Target, a DUF2203 domain-containing protein from Cyanobacteriota: MSDHQNSSPDHDDFDLGAAIFELESAIARLKERYHQVETDKHRQQELETEKKELEKQLKRNPQNSLKSEIQLINQQLEEIEVRLESELFKWSSLKEPFWQIIRFGGVGIIIGWILKTLTL

Starting binder, a 70-residue minibinder: NPPKYSKEELIEMIKFDKKITSQIVKILGYLLKKAKNKNPKLAKLIIKVIKYQKKMTRDYVKKLIKELNQ

Folding the sequences together gives this model.
Amino acid sequence: MSDHQNSSPDHDDFDLGAAIFELESAIARLKERYHQVETDKHRQQELETEKKELEKQLKRNPQNSLKSEIQLINQQLEEIEVRLESELFKWSSLKEPFWQIIRFGGVGIIIGWILKTLTL
Amino acid sequence: NPPKYSKEELIEMIKFDKKITSQIVKILGYLLKKAKNKNPKLAKLIIKVIKYQKKMTRDYVKKLIKELNQ
């Protein structure tokens, strides 16, 4: 351990503000991943509801325009299902990204408290 | 069964978690230097938080590496 000789600029060049900003940016990116999955699930539910309504109308009054609308909805649903299957398998569930947000976010709160304690 | 994540996705997840942890440890290391002689209880807390974050990252990265090797 005696050969620990870096002429490292760790003495007083540390930019705390920049470090905090980078940490906040990384947490925001994690929250964006979580929100993306939630948005896709919500959109999927909206499209499935709309599809059910159009299928009811098609049974009452068969029209090619209703068939075309249902086909467009099915294309959008397929795209969402591909994304959701990838996102769900990527995180196994929403539980893991949520836990990461709590873990890193909690440390951010602790850092804020420490800063307040040291400045008082 | 195909893996849940691609190898590139797993590598990016590992890099991301390690990067955030490194930033946290840098910040807490700076704060530890400021606390060490003036507030020993706070310094002990900072050390505990550093150890906890390193453990959580090590455990999570280990899990991701197992998936990467499948």
């Amino acid at each position: 351990m005696s050969d620990h000789q870096n002429s490292s600029p760790d003495h007083d060049d540390f930019d705390l503000g920049a470090a905090i900003f980078e940490l906040e940016s990384a947490i925001a990116r994690l929250k964006e991943r979580y929100h993306q999955v939630e948005t896709d699930k919500h959109r999927q539910q909206e499209l499935e509801t709309e599809k059910k309504e159009l299928e009811k109308q098609l049974k009452r009054n068969p029209q090619n325009s209703l068939k075309s609308e249902i086909q467009l909805i099915n294309q959008q649903l397929e795209e969402i299902e591909v994304r959701l299957e990838s996102e769900l398998f990527k995180w196994s569930s929403l539980k893991e990204p949520f836990w990461q947000i709590i873990r890193f976010g909690g440390v951010g709160i602790i850092i804020g408290w420490i800063l307040k304690t040291l400045t008082l | 069964n195909p893996p849940k994540y691609s190898k590139e996705e797993l590598i990016e997840m590992i890099k991301f978690d390690k990067k955030i942890t490194s930033q946290i440890v840098k910040i807490l290391g700076y704060l530890l230097k400021k606390a060490k002689n003036k507030n020993p209880k706070l310094a002990k807390l900072i050390i505990k938080v550093i150890k906890y974050q390193k453990k959580m990252t090590r455990d999570y990265v280990k899990k991701l590496i197992k998936e990467l090797n499948q």

The binder's two helices lay against a mostly helical site. Much of that target surface was hydrophobic, including L23, A26, L30, F104, V107, I111 and I114, with charges at E96 and R103 and a loop around F89. All structures and binding effects here were computed, and none is an experimental result.

The first mutant, I20Y/Q23H/V49Y, was predicted to bind more weakly than the starting design. Binder I20 had rested against target A26 and F104, Q23 had hydrogen-bonded to target E22, and V49 had grazed target V107 and I110. The new rings may have been too bulky, but the mutant could not be placed reliably enough to tell.

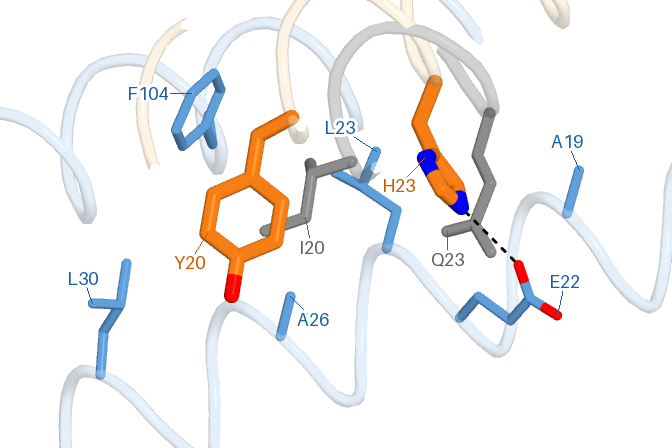
I20Y and Q23H near target E22, A26 and F104, with old side chains gray, new ones orange and target residues blue. Only one of the repeated predictions is pictured each time, with dashes for its possible hydrogen bonds; only those that persist from model to model count as bonds in the text.

With D17L/K63Y, the modelled interaction got much weaker. Binder D17 had formed a salt bridge with target R103, and binder K63 one with target E96. Neither replacement carried a charge to sustain that pairing, a plausible cause, though the mutant's position was uncertain.

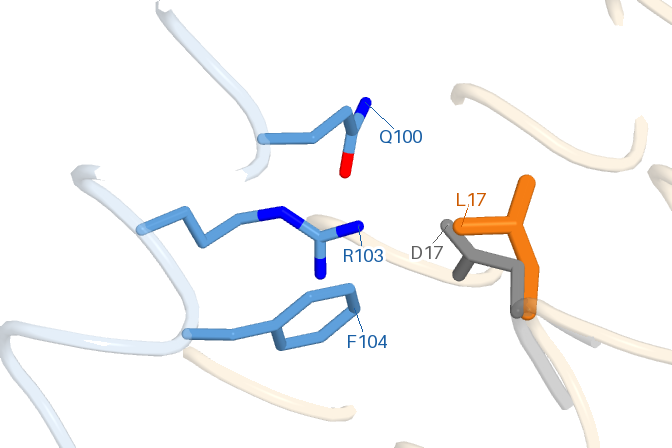
D17L laid onto the earlier pose, beside target Q100, R103 and F104.

Y5R/I46L/Q53K came out far behind in the prediction. Binder Y5 had leaned on target F89, I46 on target I114 and Q53 on target V107. Two new positive charges at these nonpolar contacts may have been costly, but no dependable binding geometry emerged.

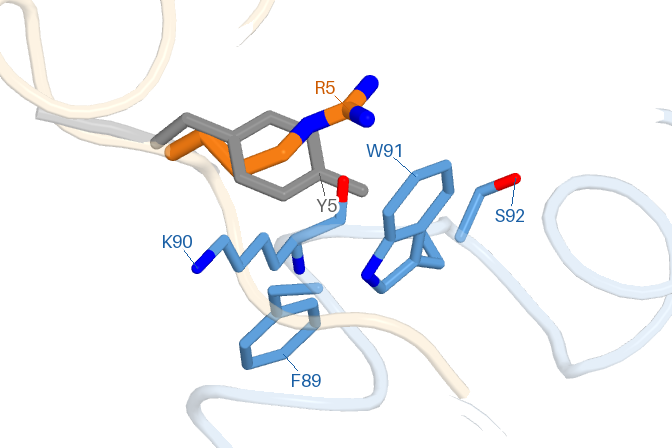
Y5R superimposed on the earlier pose, near target F89, K90 and W91.

M13R/I24S was predicted to impair binding severely. Binder M13 had only brushed target W91, whereas I24 had nestled among target L23, F104 and V107. Small, polar serine would cover that greasy patch poorly, although without a trustworthy model the arginine could not be cleared.

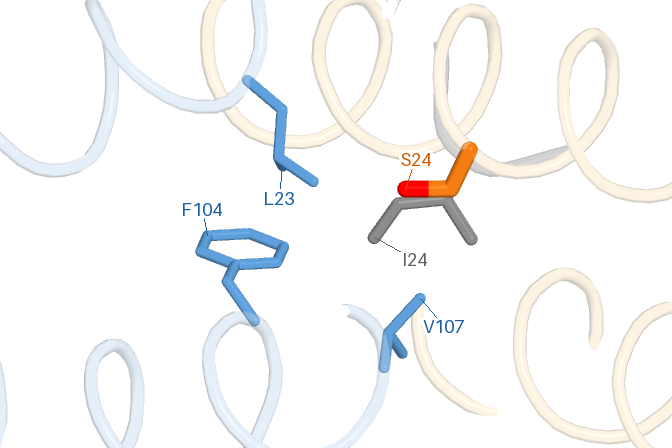
I24S with target L23, F104 and V107.

For E12K/K63M, the prediction was weaker binding. Binder E12 had made no lasting target contact, and K63 had paired with target E96. The mutant's placement was again unresolved, so either the charge reversal or the loss of that pairing could have mattered.

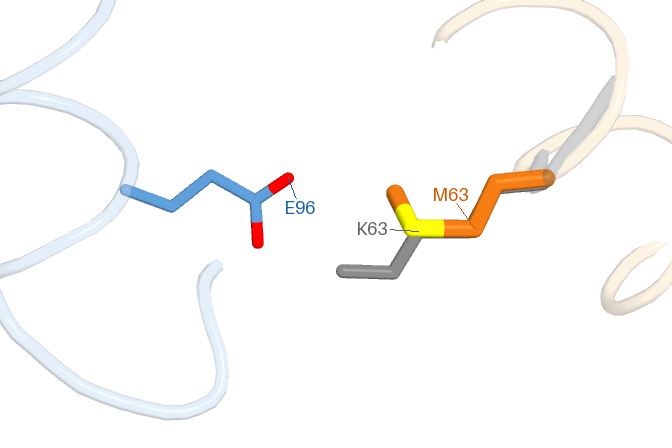
K63M overlaid on the earlier pose, next to target E96.

I20M/T57E was predicted to improve binding and became the current lead. Binder M20 kept isoleucine's contacts with target A26 and F104 and also reached target L23, perhaps because a long, flexible side chain fitted the patch better. Binder E57 gave up threonine's hydrogen bond to target R103 and hardly met that residue, while binder T21 picked up a hydrogen bond to it. Binder F16 also gained contact with target F104. Neither substitution could be credited alone.

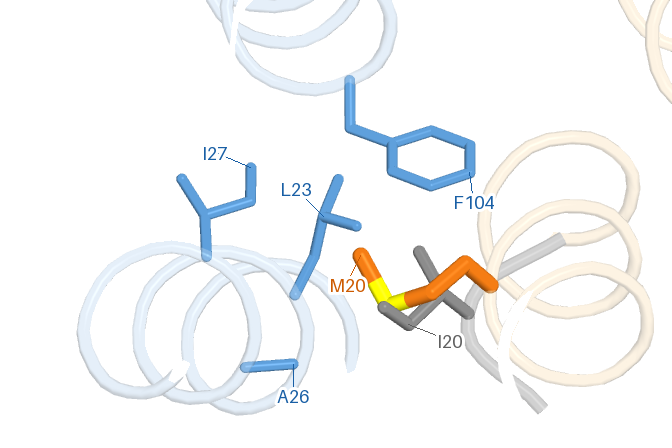
I20M among target L23, A26, I27 and F104.

Q53K/K63R came out behind the current lead in the prediction. Binder Q53 had been hydrogen-bonding to target R103. Lysine still bonded to that residue's backbone but put a positive charge beside it, and binder R63 lost the salt bridge to target E96. A new salt bridge from binder E57 to target R103 apparently did not compensate.

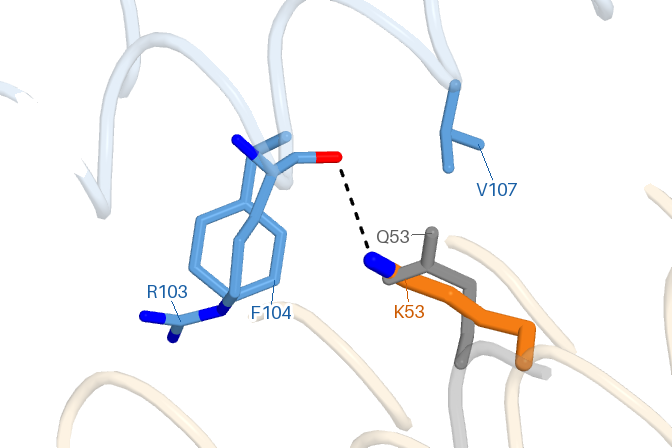
Q53K beside target R103, F104 and V107.

The modelled interaction got stronger with Q23L/Y60F, which took over as the current lead. Binder Q23 had by now only skimmed target E22, while leucine settled against target A19, E22 and L23. Binder F60 lost tyrosine's hydrogen bond to target E96 but lay against both E96 and Q100. Added nonpolar contact probably outweighed the lost bond.

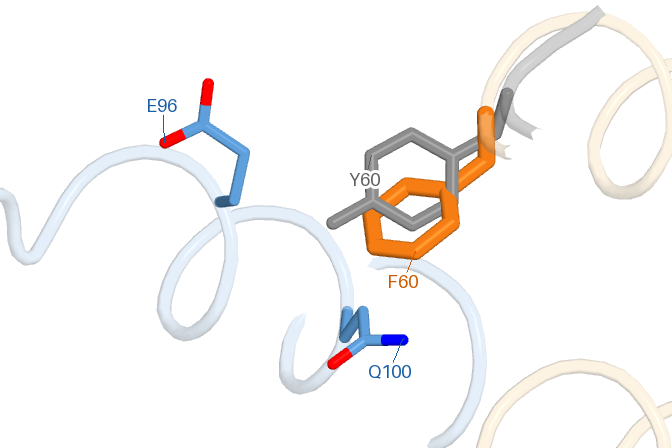
Y60F with target E96 and Q100.

K19N/K63L was predicted to be harmless, with no gain, and was not kept. Binder position 19 lost only a glancing contact with target E22. Leucine at 63 gave up the salt bridge to target E96, but also removed a like charge near target K95, and binder K4 now paired with E96. The bridge from position 63 therefore seemed dispensable in this setting.

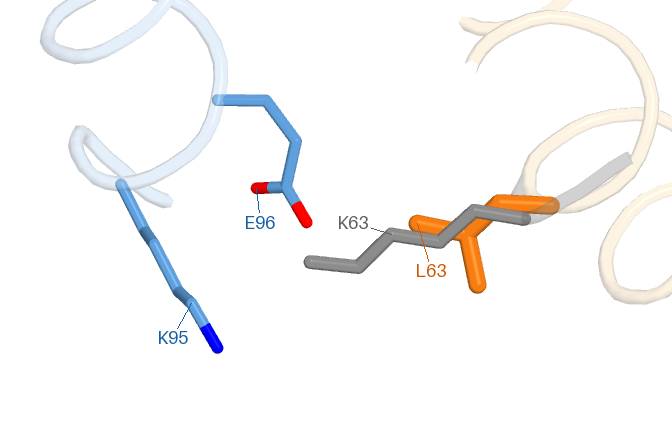
K63L near target K95 and E96.

M20I/F60Y, restoring two starting residues, was predicted to be harmful. Binder I20 no longer reached target L23, and Y60 regained its hydrogen bond to target E96 but lost contact with Q100. Binder F16 also left target F104, and D17 lost a hydrogen bond to target Q100. This supported keeping methionine and phenylalanine, without showing which mattered more.

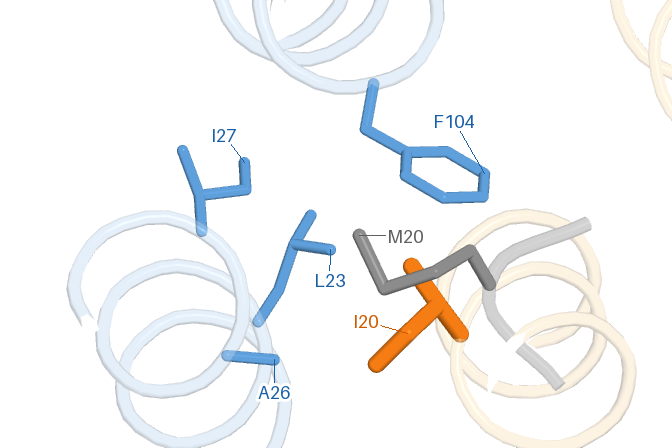
M20I with target L23, A26, I27 and F104.

I24Y/L45Y was predicted to bind more weakly. Binder Y24 kept the contacts with target L23, F104 and V107, added G108 and I111, and hydrogen-bonded to the target backbone. Binder Y45 lay against target I110 and W113, where leucine had just grazed W113. These richer contacts did not explain the result, though the rings may have crowded the interface, since binder L23 lost touch with target A19.

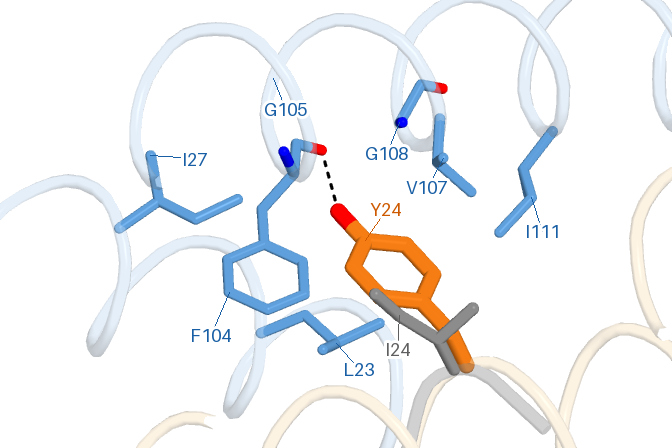
I24Y surrounded by target L23, F104, V107, G108 and I111.

M13L/F16Y left predicted binding essentially unchanged, so the current lead stayed. Binder position 13 traded target F89 and E96 for P97. Binder Y16 preserved the ring's contacts with target L30, Q100 and F104 and added a hydrogen bond to the backbone of A26. There was apparently room for the hydroxyl, but the pair brought no net benefit.

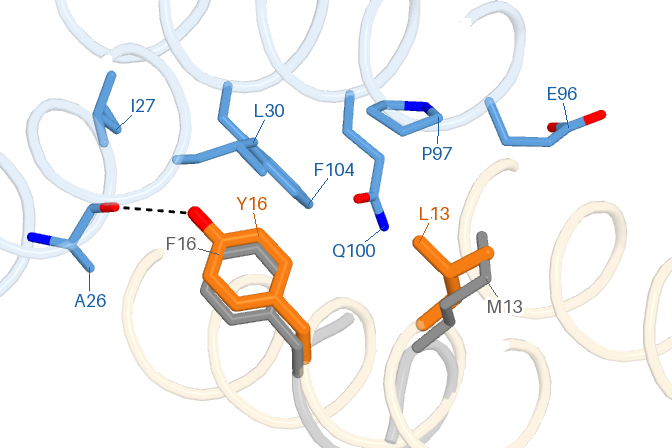
F16Y and M13L near target A26, L30, P97, Q100 and F104.

Y30F/L45V came out level in the prediction and was also set aside. Binder F30 met target F14 and L16 just as tyrosine had, suggesting that the ring mattered more than its hydroxyl. Binder V45, like leucine, made only marginal contact with target W113.

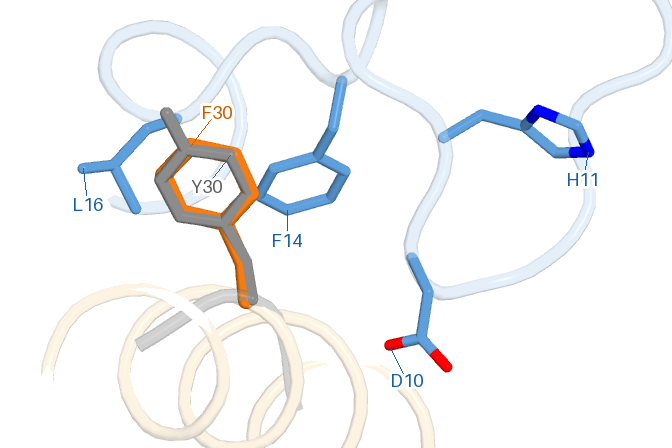
Y30F beside target F14 and L16.

E9T/L23R/K38L was predicted to bind more tightly and became the current lead. Binder E9 had hydrogen-bonded to the backbone of target K90 and W91; the shorter threonine kept the K90 bond and rested on F89. Nearby, binder K4 gained a backbone hydrogen bond with target S92 and a salt bridge to E96, and binder Y5 met target W91. A better fit along this loop may have driven the gain. The other contacts offered no explanation: binder R23 lost leucine's packing and sat near the like-charged target R29, while position 38 had no stable target contact before or after.

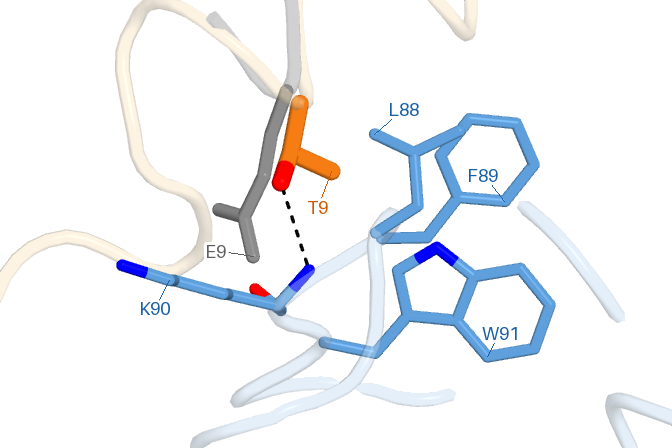
E9T along target L88, F89, K90 and W91.

D17T/F60Y made the modelled interaction far weaker. Binder D17 had hydrogen-bonded to target Q100 and paired with R103, while F60 had covered target E96 and Q100. The mutant had no reliable placement. Earlier designs had bound in the model with Y60, which pointed suspicion at the missing aspartate.

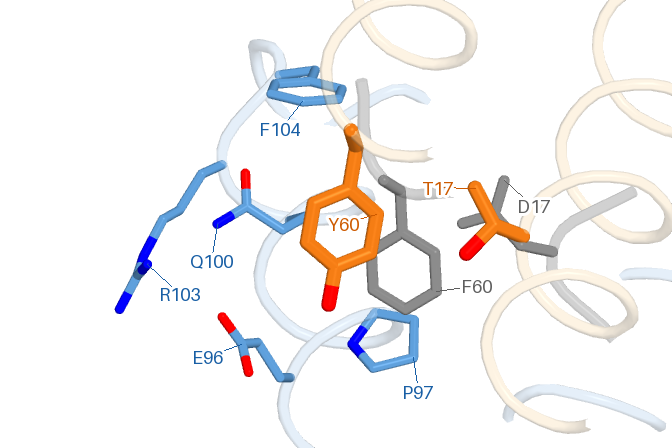
F60Y and D17T near target E96, Q100 and R103.

E8K/T9E/D17T was predicted to be very harmful. Binder E8 had made no consistent target contact, and T9 had engaged target F89 and K90. The new geometry was uncertain, but glutamate at 9 had been tolerated before. Losing the link from binder D17 to target R103 was again the likeliest cause, although that change was never tested alone.

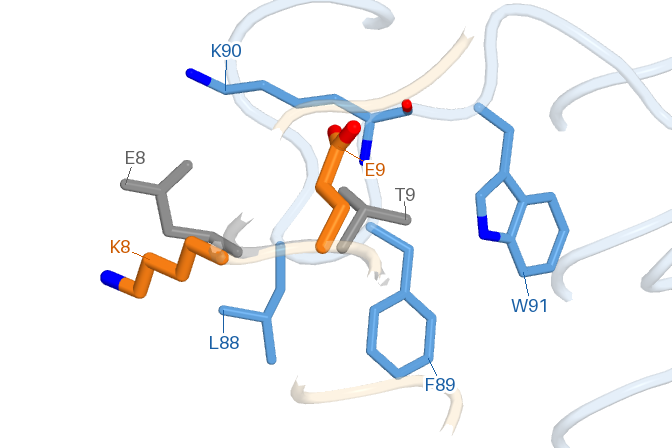
T9E and E8K placed on the earlier pose, near target F89, K90 and W91.

The best design overall carried E9T/I20M/Q23R/K38L/T57E/Y60F. It came out far ahead of the start in the prediction, with a confidently modelled interface.

Final binder: NPPKYSKETLIEMIKFDKKMTSRIVKILGYLLKKAKNLNPKLAKLIIKVIKYQKKMERDFVKKLIKELNQ

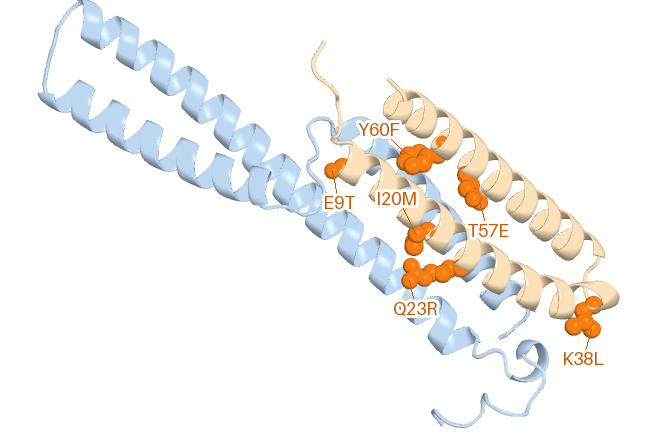
The final complex, with the target pale blue, the binder pale orange and side chains that differ from the start as orange spheres.

For this target, the predictions favored a long hydrophobic face with a few well-placed polar contacts. At its center, binder positions 16, 20 and 24 surrounded target F104, and the preferred set was an aromatic ring, flexible methionine and isoleucine, respectively. Binder I27, L28, L31, L42 and I46 extended the face over target I111 to L118, and either aromatic tried at 30 covered target F14 and L16.

The clearest polar preference was aspartate at binder 17, facing target R103, since every mutant lacking it fell far behind in the prediction. Binder T21 and Q53 also hydrogen-bonded to that arginine. The best model had phenylalanine at binder 60 against target E96 and Q100, with binder K4, Y5 and T9 along target F89 to P97. Binder position 63 seemed more negotiable.

The predictions argued against removing the charge at binder 17, placing lysine at 53 beside target R103, putting tyrosine at 20, or using serine or tyrosine at 24. Because every mutant combined substitutions, each of these preferences remained an inference.